The target was a DUF4142 domain-containing protein from a Bacteroidota bacterium.

Target sequence: MIRAAKNSLVILFFAGSFFQSCKQNDVYAANVKALDSLSGAVNSLIKEDAKTDTVILAKAISRFNQYKQFVQQNVKDTLTKTEADFLQQFYASGNSLQNFELNRKSVKARINLINSQIDKLKQDAKNNSISEEKLIEFTNTEKKEATNLIDAGHKQQQLFYTDLQEFKTALKAVEELIKARNNGQLPTVIKDTLSL

Starting antibody Fv, with heavy (HC) and light (LC) chains each numbered sequentially: VH: EVQLVESGGGLVQPGGSLRLSCAASGFSLSSYYTHWVRQAPGKGLEWVAYINAFNGKTYYADSVKGRFTISADTSKNTAYLQMNSLRAEDTAVYYCARGHGNGGDSRFSMGYWGQGTLVTVSS VL: DIQMTQSPSSLSASVGDRVTITCRASQSIGTILAWYQQKPGKAPKLLIYSDDKLQSGVPSRFSGSRSGTDFTLTISSLQPEDFATYYCQQFNDRSGITFGQGTKVEIK

Predicted structure:
């Protein structure tokens, strides 16, 4: 009995329990720190998105759709090479602006989802509602999803101003094409005016 | 068939000028970005410039800004590189290239290349 | 200018080997990568565009991938016609176009 008690006391005195407790806290703290870092990186995409002139983007997309519809419904004659080149550039730049807006909205929705999942996982860690094994597993899952989102968000942030400038030039050329076929007039029922 | 044919390379003295041409066929020059890329003998690729012939926008590598001018004549379906104030380090094979596509990032991936023209800058 | 650090500068490999070539961008938002193959005396040939999209007519043993600023070209099973020099090329709307210095793939 005394020898068993001494051996147990020596193990406790050797700080085995203390070292075990520190290692357990280190794993939870490390995963919470990793999740905070992921949230910070994901939220940097919000700052990048705030730099987008969404008013000009909305006006450009609206004008693109209006003139695309007009051309499809009313321009039936054989185009010159120059006119065909103008329309090709108009469609290319206009479609690029539409894709930018769709991707921008998709990234914003995914930011909200990932942040919600990170917050829940951090709360479960702080409340001791999750095992160490599951915490590591789910942290790694969020890391993979966050990395994919960050890559997608950075990729979609390029080319907006290039596409906008190309669209503005192509729009002027398509306006002349329309005027040539519409008694010198643009579609006057369009309420939105692109101010550039 | 998409084709790009460079011409105008040759021997020139330092400080001299040379004009390269890139004759395009099988596509409209005004519908795609045109790039110039050079390769010094035994060295890697160096991007030089691009032009959007539709709107006239250009962009240049820092190494050539102020000395080189890219231009296009859409009526001849031909792009040009005017090279002024030439230096020994400008010695290279000069390739003309077209963007892989005409939208998004495909404008900046070079899907079609000429065979190149040699420029030698030597005293 | 964005720096593209391509590695390795050269490698020696046998037919059938898996080959991996890496490009690292000096940290930049919106960087997009393409990969080119060049044989001696020939113009470059586009292999991969938009980080990971295979160009038409390029064999499926070629693939591209991205993780942050690290971009990878993989040849899953090297063929005799794959001995060439490979270049990565970045585009960034704010800093333009830059090539890596190249990777020469040689027969062992």
């Amino acid at each position: 009995m005394i020898r068993a008690a001494k051996n147990s006391l020596v193990i406790l005195f050797f700080a085995g329990s203390f070292f075990q407790s520190c290692k357990q806290n280190d794993v939870y703290a490390a995963n919470v720190k990793a999740l905070d870092s992921l949230s910070g990186a994901v939220n940097s995409l919000i700052k990048e998105d705030a730099k987008t002139d969404t008013v000009i983007l909305a006006k450009a997309i609206s004008r693109f759709n209006q003139y695309k519809q007009f051309v499809q419904q009313n321009v039936k004659d054989t185009l010159t090479k120059t006119e065909a080149d103008f329309l090709q550039q108009f469609y290319a730049s206009g479609n690029s602006l539409q894709n930018f807006e769709l991707n921008r909205k998709s990234v914003k929705a995914r930011i909200n989802l990932i942040n919600s999942q990170i917050d829940k996982l951090k709360q479960d860690a702080k409340n001791n509602s999750i095992s160490e094994e599951k915490l590591i597993e789910f942290t790694n899952t969020e890391k993979k999803e966050a990395t994919n989102l960050i890559d997608a968000g950075h990729k979609q942030q390029q080319l907006f101003y290039t596409d906008l400038q190309e669209f503005k030039t192509a729009l002027k050329a398509v306006e002349e094409l329309i005027k040539a076929r519409n008694n010198g007039q643009l579609p006057t029922v369009i309420k939105d005016t692109l101010s550039l | 068939e998409v084709q790009l044919v460079e011409s105008g390379g040759g021997l020139v003295q330092p400080g001299g000028s040379l004009r390269l041409s890139c004759a395009a066929s099988g596509f409209s020059l005004s519908s795609y970005y045109t790039h110039w890329v050079r390769q010094a003998p035994g060295k890697g690729l160096e991007w030089v410039a691009y032009i959007n012939a539709f709107n006239g926008k250009t962009y240049y590598a820092d190494s050539v800004k102020g000395r080189f001018t890219i231009s296009a004549d859409t009526s001849k379906n031909t792009a040009y590189l005017q090279m002024n104030s030439l230096r020994a380090e400008d010695t290279a094979v000069y390739y003309c290239a077209r963007g892989h596509g005409n939208g998004g990032d495909s404008r900046f991936s070079m899907g079609y290349w000429g065979q190149g023209t040699l420029v030698t800058v030597s005293s | 200018d964005i720096q593209m650090t391509q590695s390795p500068s050269s490698l020696s490999a046998s037919v059938g080997d898996r080959v991996t070539i890496t490009c690292r961008a000096s940290q930049s938002i919106g960087t997009i990568l393409a990969w080119y193959q060049q044989k001696p005396g020939k113009a470059p040939k586009l292999l991969i565009y938009s980080d990971d999209k295979l160009q038409s007519g390029v064999p499926s043993r070629f693939s591209g991938s991205r993780s942050g600023t690290d971009f990878t070209l993989t040849i899953s099973s090297l063929q005799p016609e794959d001995f060439a020099t490979y270049y990565c090329q970045q585009f960034n709307d704010r800093s333009g176009i830059t090539f890596g210095q190249g990777t020469k793939v040689e027969i062992k």

All structures and changes in binding were computed predictions, and none was checked experimentally.

## Mutant 1: HC Phe54 and Gly103

HC Phe54→Arg with HC Gly103→Arg produced a large predicted loss, and the complex could not be modelled reliably. In CDR-H2, Phe54 had packed against target Phe86, Gln89, Thr169 and Ala170, while Gly103 in CDR-H3 only grazed target Ser96. A charge probably suited the largely nonpolar patch poorly, although either mutation could have been responsible.

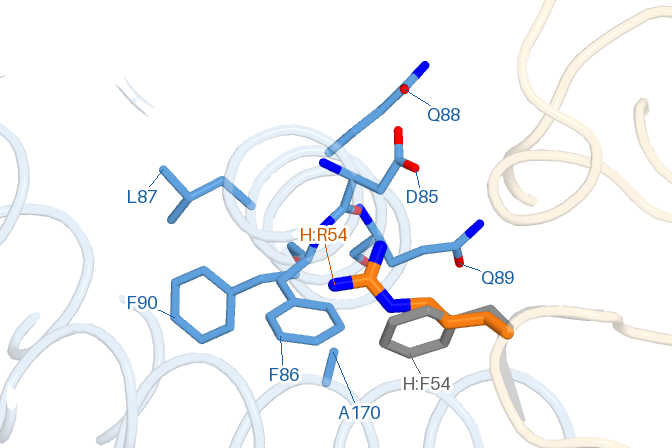
HC Phe54→Arg overlaid on the parent pose near target Phe86, Gln89 and Ala170, with the old side chain gray, the new one orange and target residues blue. Dashes in these pictures mark polar contacts in a single prediction; the text goes by what most predictions agree on, which may be fewer bonds.

## Mutant 2: HC Ser30 and Asp105

HC Ser30→Tyr with HC Asp105→Glu left predicted binding essentially unchanged, and neither was kept. In CDR-H1, Tyr30 traded serine's hydrogen bond to target Asp85 for packing on Asp85 and Phe86, perhaps an even exchange. Glu105, like the aspartate, lay at the fringe of target Lys155 and Leu159. LC Asp93 also gained packing on target Gln158.

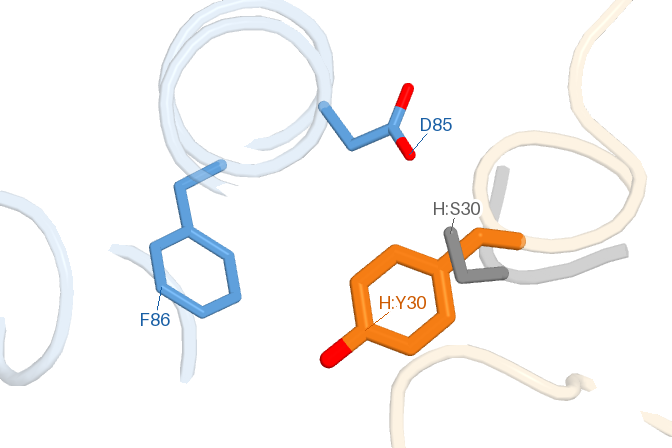
HC Ser30→Tyr beside target Asp85 and Phe86.

## Mutant 3: LC Ile32

The LC Ile32→Lys mutant was predicted to bind far more weakly, with no dependable binding geometry. Ile32 in CDR-L1 had rested against target Lys155 and Gln158. Lysine presumably gave up that compact nonpolar contact and brought a positive charge next to Lys155.

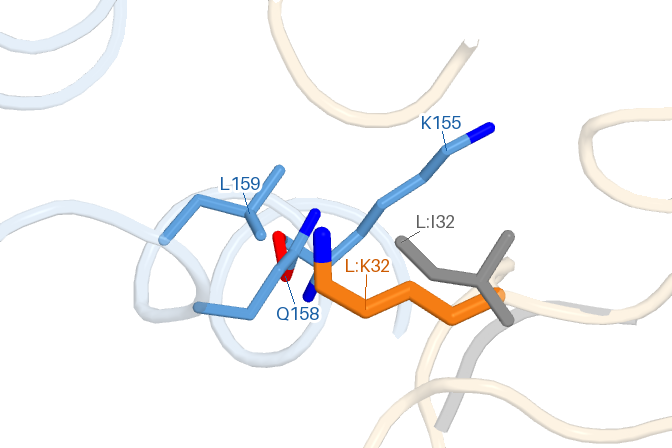
LC Ile32→Lys overlaid on the parent pose near target Lys155, Gln158 and Leu159.

## Mutant 4: HC Ser31

For HC Ser31→Glu, the predicted effect was negative, and the antibody's placement became uncertain. Ser31 in CDR-H1 had hydrogen-bonded to target Asp85 and Gln88, and through its backbone to Gln89. Repulsion between the new carboxylate and Asp85 was a likely cause.

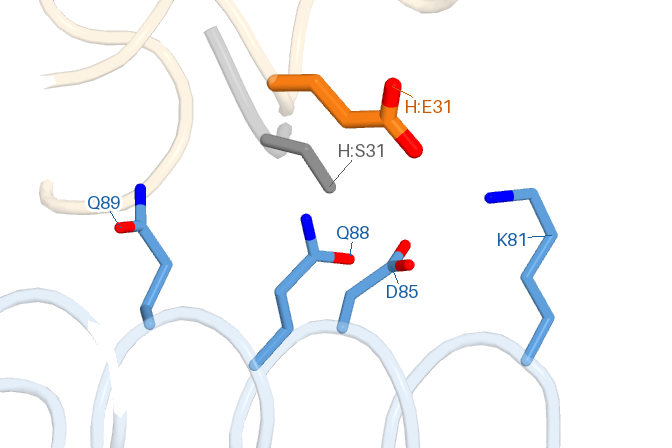
HC Ser31→Glu with target Lys81, Asp85, Gln88 and Gln89.

## Mutant 5: HC Phe54 and LC Arg94

Combining HC Phe54→Ala and LC Arg94→Tyr gave a large predicted loss and no trustworthy model of the complex. Alanine removed the ring that had covered target Phe86, Gln89, Thr169 and Ala170, whereas Arg94 in CDR-L3 had only brushed target Glu48. Both mutants lacking Phe54 thus fared badly, suggesting that the ring mattered, but each carried a second mutation.

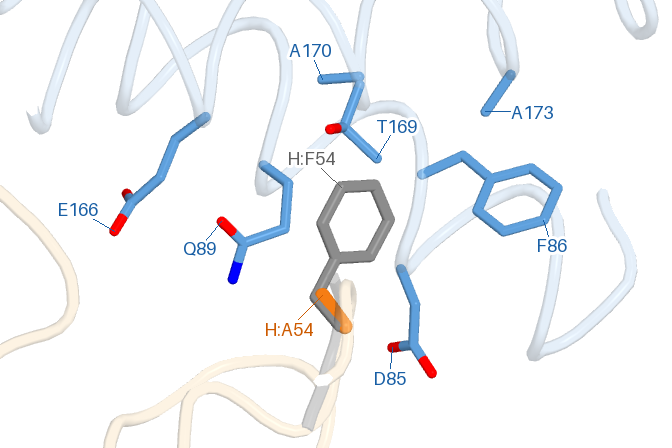
HC Phe54→Ala overlaid on the parent pose near target Phe86, Gln89, Thr169 and Ala170.

## Mutant 6: LC Asp93

The LC Asp93→Gly mutant was predicted to bind more tightly and became the parent sequence. Asp93 in CDR-L3 had hydrogen-bonded to target Thr162; Gly93 instead bonded through its backbone to Gln158. LC Gly30 also gained backbone hydrogen bonds to target Asp151 and Gln158. Removing the side chain may have let the light-chain loops settle closer to this helix.

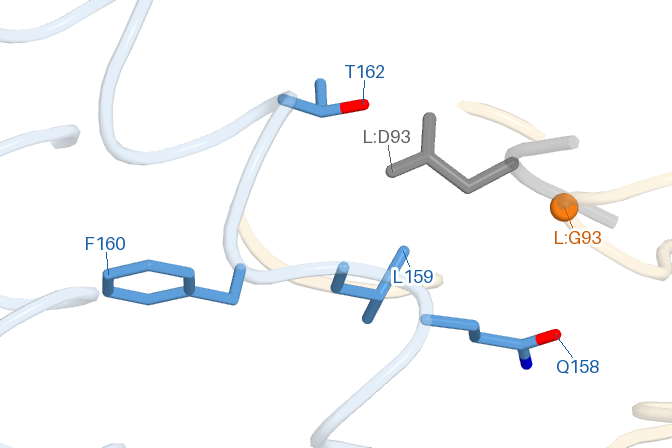
LC Asp93→Gly near target Gln158, Leu159 and Thr162.

## Mutant 7: HC Asn52

HC Asn52→Phe was predicted to be neutral, so the parent sequence was retained. Asn52 in CDR-H2 had hydrogen-bonded to target Glu166, whereas the phenyl ring packed against Gln89 and Glu166. The added packing apparently offset the lost bond.

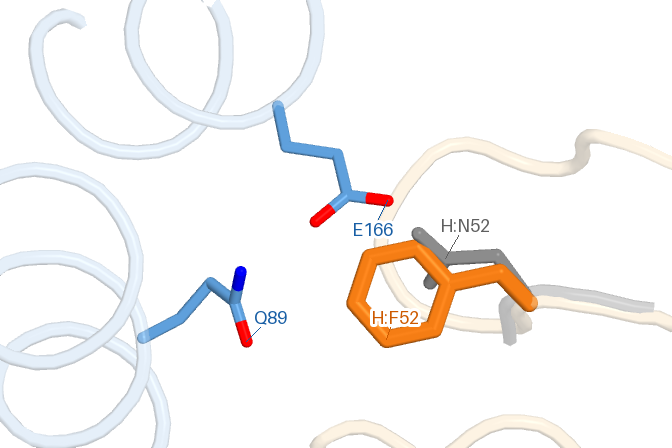
HC Asn52→Phe with target Gln89 and Glu166.

## Mutant 8: HC Tyr33 and LC Gly30

With HC Tyr33→His and LC Gly30→Ser, the predicted effect was strongly negative, and no binding mode could be assigned with confidence. Tyr33 in CDR-H1 had hydrogen-bonded to target Glu166, which the shorter histidine might not reach. A side chain at LC position 30 might have hindered the backbone's approach to target Asp151 and Gln158. The two effects could not be separated.

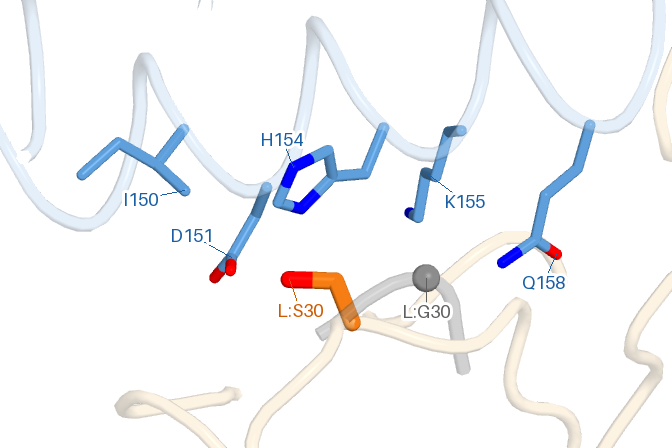
LC Gly30→Ser near target Asp151, His154, Lys155 and Gln158.

## Mutant 9: HC Ser31

HC Ser31→Ile yielded a predicted gain and was carried forward alongside LC Gly93. In the parent sequence, Ser31 had hydrogen-bonded to target Gln88. Isoleucine packed against Asp85, Gln88 and Gln89 and made a backbone hydrogen bond to Gln89. Even polar residues offer methylene groups for packing, and the contrast with glutamate suggested that this site accepted bulk but not negative charge.

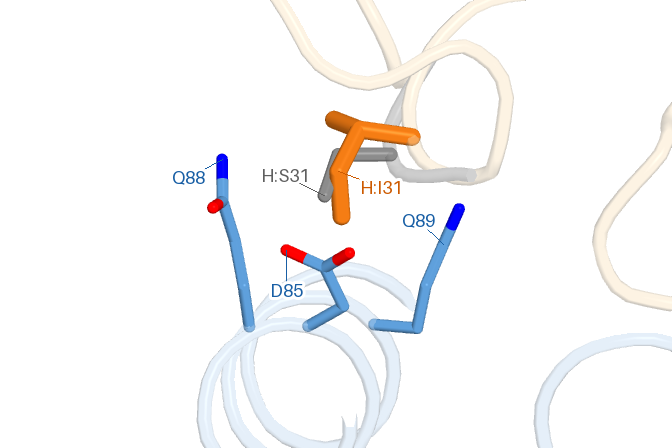
HC Ser31→Ile with target Asp85, Gln88 and Gln89.

## Mutant 10: HC Gly104

A large predicted loss followed HC Gly104→Val, and the modelled complex was unreliable. Gly104 in CDR-H3 had made only marginal contact with target Leu159, so lost contacts did not explain the result. Branched valine may have crowded the interface or disfavored a loop shape open to glycine.

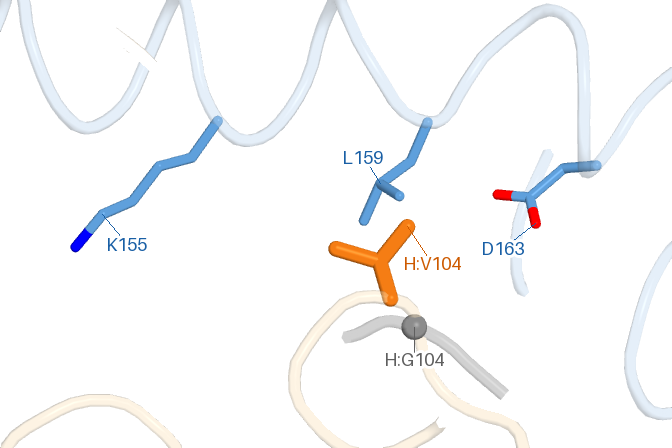
HC Gly104→Val overlaid on the parent pose near target Lys155, Leu159 and Asp163.

## Mutant 11: HC Arg107

The HC Arg107→Phe mutant was predicted to bind much more weakly and could not be docked with any certainty. Arg107 in CDR-H3 had formed salt bridges with target Asp163 and Glu166. A phenyl ring offers neither charge nor hydrogen-bond donors, and probably left these carboxylates without a partner.

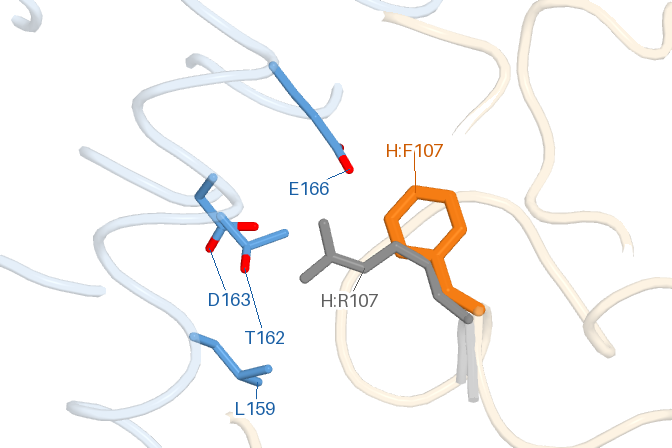
HC Arg107→Phe overlaid on the parent pose near target Asp163 and Glu166.

## Mutant 12: HC Phe108

HC Phe108→Pro had a strongly negative predicted effect, leaving the binding geometry unresolved. Phe108 had packed on target Leu159 in the starting design but made little contact with it in the parent sequence. Direct contacts therefore explained little; proline may instead have distorted CDR-H3 next to Arg107.

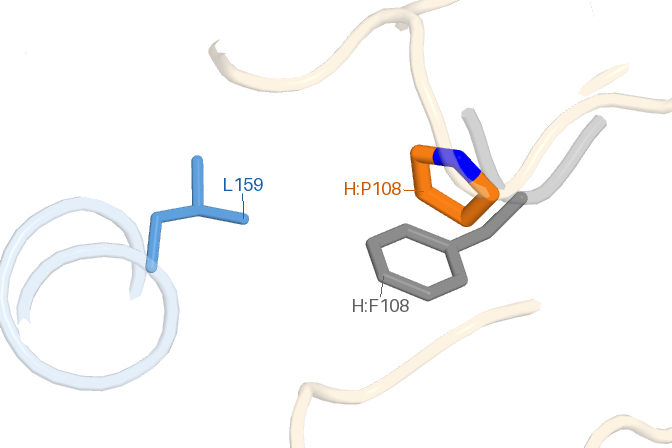
HC Phe108→Pro beside target Leu159.

## Mutant 13: HC Ser30 and Asn52

HC Ser30→Arg with HC Asn52→Phe gave a predicted gain, and both entered the parent sequence. Ser30 had hydrogen-bonded to target Asp85 and, through its backbone, to Gln89. Arg30 formed a salt bridge with Asp85 and packed on Thr82 and Asp85, while Phe52 again exchanged the hydrogen bond to Glu166 for packing on Gln89 and Glu166. HC Lys57 gained a hydrogen bond to target Thr162, but those from HC Ser28 to target Lys81 and from the HC Ile31 backbone to target Gln89 were lost.

Phe52 alone had been neutral, which pointed toward the new charge pair. However, that test used an earlier parent sequence, and Arg30 was never tried alone.

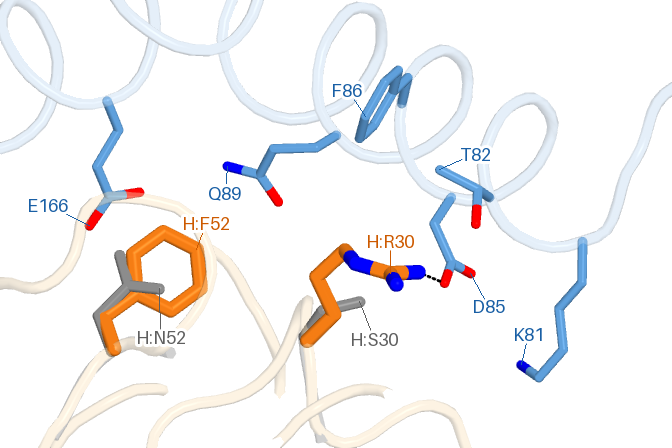
HC Ser30→Arg and HC Asn52→Phe with target Thr82, Asp85, Gln89 and Glu166.

## Mutant 14: HC Arg107

For HC Arg107→Gln, the predicted loss was large, and no credible arrangement of the complex emerged. Glutamine can donate hydrogen bonds, but it is shorter and cannot form the salt bridges to target Asp163 and Glu166. Together with the phenylalanine result, this suggested a need for arginine's charge and reach.

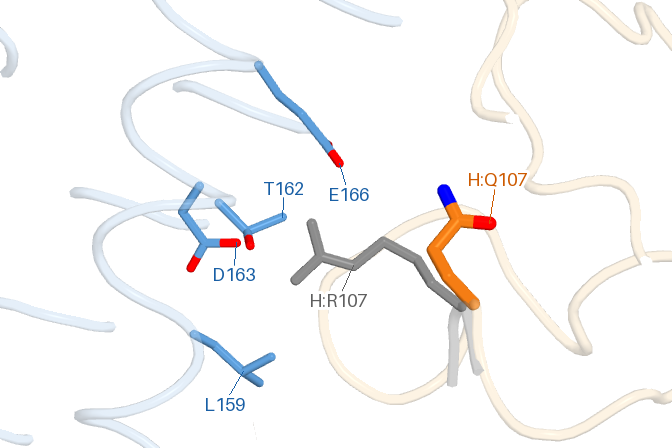
HC Arg107→Gln overlaid on the parent pose near target Asp163 and Glu166.

## Mutant 15: HC Phe52

The HC Phe52→Arg mutant was predicted to bind more weakly. Arginine replaced the packing on target Gln89 and Glu166 with a salt bridge to Glu166. HC Arg30 gained packing on target Phe86, while HC Lys57 lost its hydrogen bond to target Thr162. Because Glu166 was already paired with HC Arg107, another positive charge may have added too little to repay these losses.

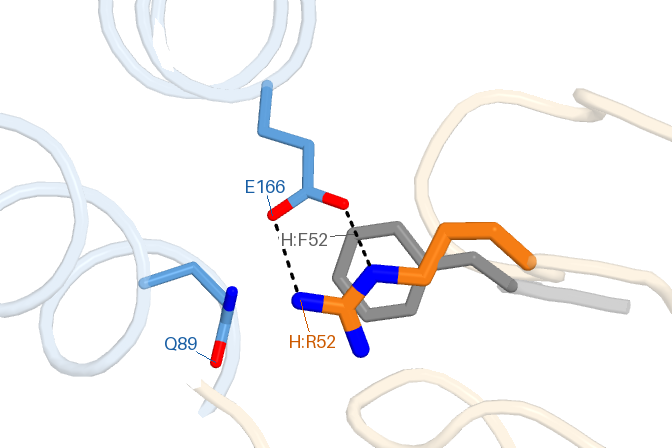
HC Phe52→Arg with target Gln89 and Glu166.

## Mutant 16: HC Phe52

The predicted effect of HC Phe52→Gly was negative. Glycine made no persistent contact where the ring had met target Gln89 and Glu166. HC Ile31 and Phe54 picked up packing on those residues, respectively, and HC Asn55 switched from packing to hydrogen bonding with target Thr169, while HC Arg30 lost its packing on target Thr82. These adjustments apparently did not make up for the missing side chain.

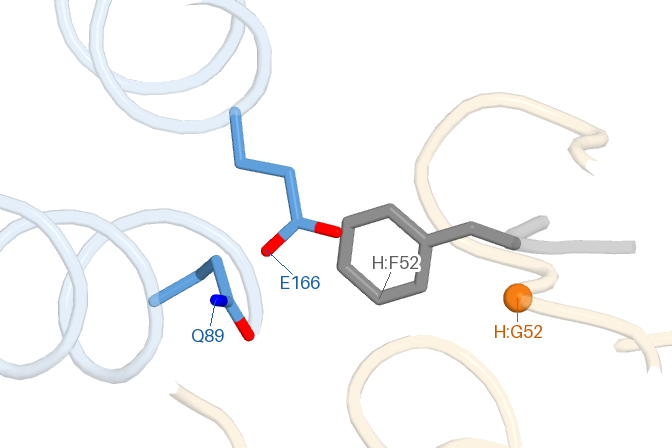
HC Phe52→Gly near target Gln89 and Glu166.

## Final design and target preferences

Mutant 13 was the best design overall, carrying HC Ser30→Arg, HC Ser31→Ile, HC Asn52→Phe and LC Asp93→Gly. It was predicted to bind far more tightly than the starting design, and its interface was modelled with confidence.

Final sequence: VH: EVQLVESGGGLVQPGGSLRLSCAASGFSLRIYYTHWVRQAPGKGLEWVAYIFAFNGKTYYADSVKGRFTISADTSKNTAYLQMNSLRAEDTAVYYCARGHGNGGDSRFSMGYWGQGTLVTVSS VL: DIQMTQSPSSLSASVGDRVTITCRASQSIGTILAWYQQKPGKAPKLLIYSDDKLQSGVPSRFSGSRSGTDFTLTISSLQPEDFATYYCQQFNGRSGITFGQGTKVEIK

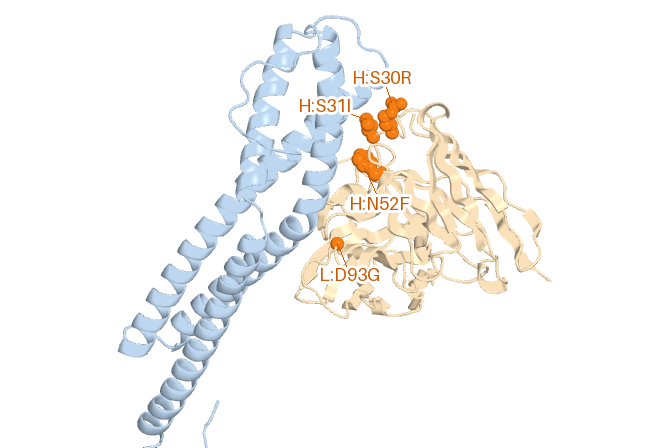
The whole final complex, with the target pale blue, the antibody pale orange and side chains that differ from the start shown as orange spheres.

The predictions favored positive charge facing the target's acidic residues: HC Arg107 at Asp163 and Glu166 and, less certainly, HC Arg30 at Asp85. They favored nonpolar packing from HC Ile31 on target Asp85 and Gln88, from LC Ile32 on target Lys155 and probably from HC Phe54 on the patch around target Phe86 and Ala170. HC position 52 did best with phenylalanine, or comparably with asparagine in an earlier parent sequence. Glycine was preferred at LC position 93, where the backbone bonded to target Gln158. HC Tyr33 and LC Gly30 also appeared worth keeping, although they were only changed together.

The predictions argued against placing like charges together, as with HC Glu31 near target Asp85 or LC Lys32 near target Lys155. They also disfavored arginine or glycine at HC position 52, despite the salt bridge that arginine offered. In CDR-H3, they argued against uncharged replacements for Arg107, valine at position 104 and proline at position 108, even though the last two sites had little direct contact with the target.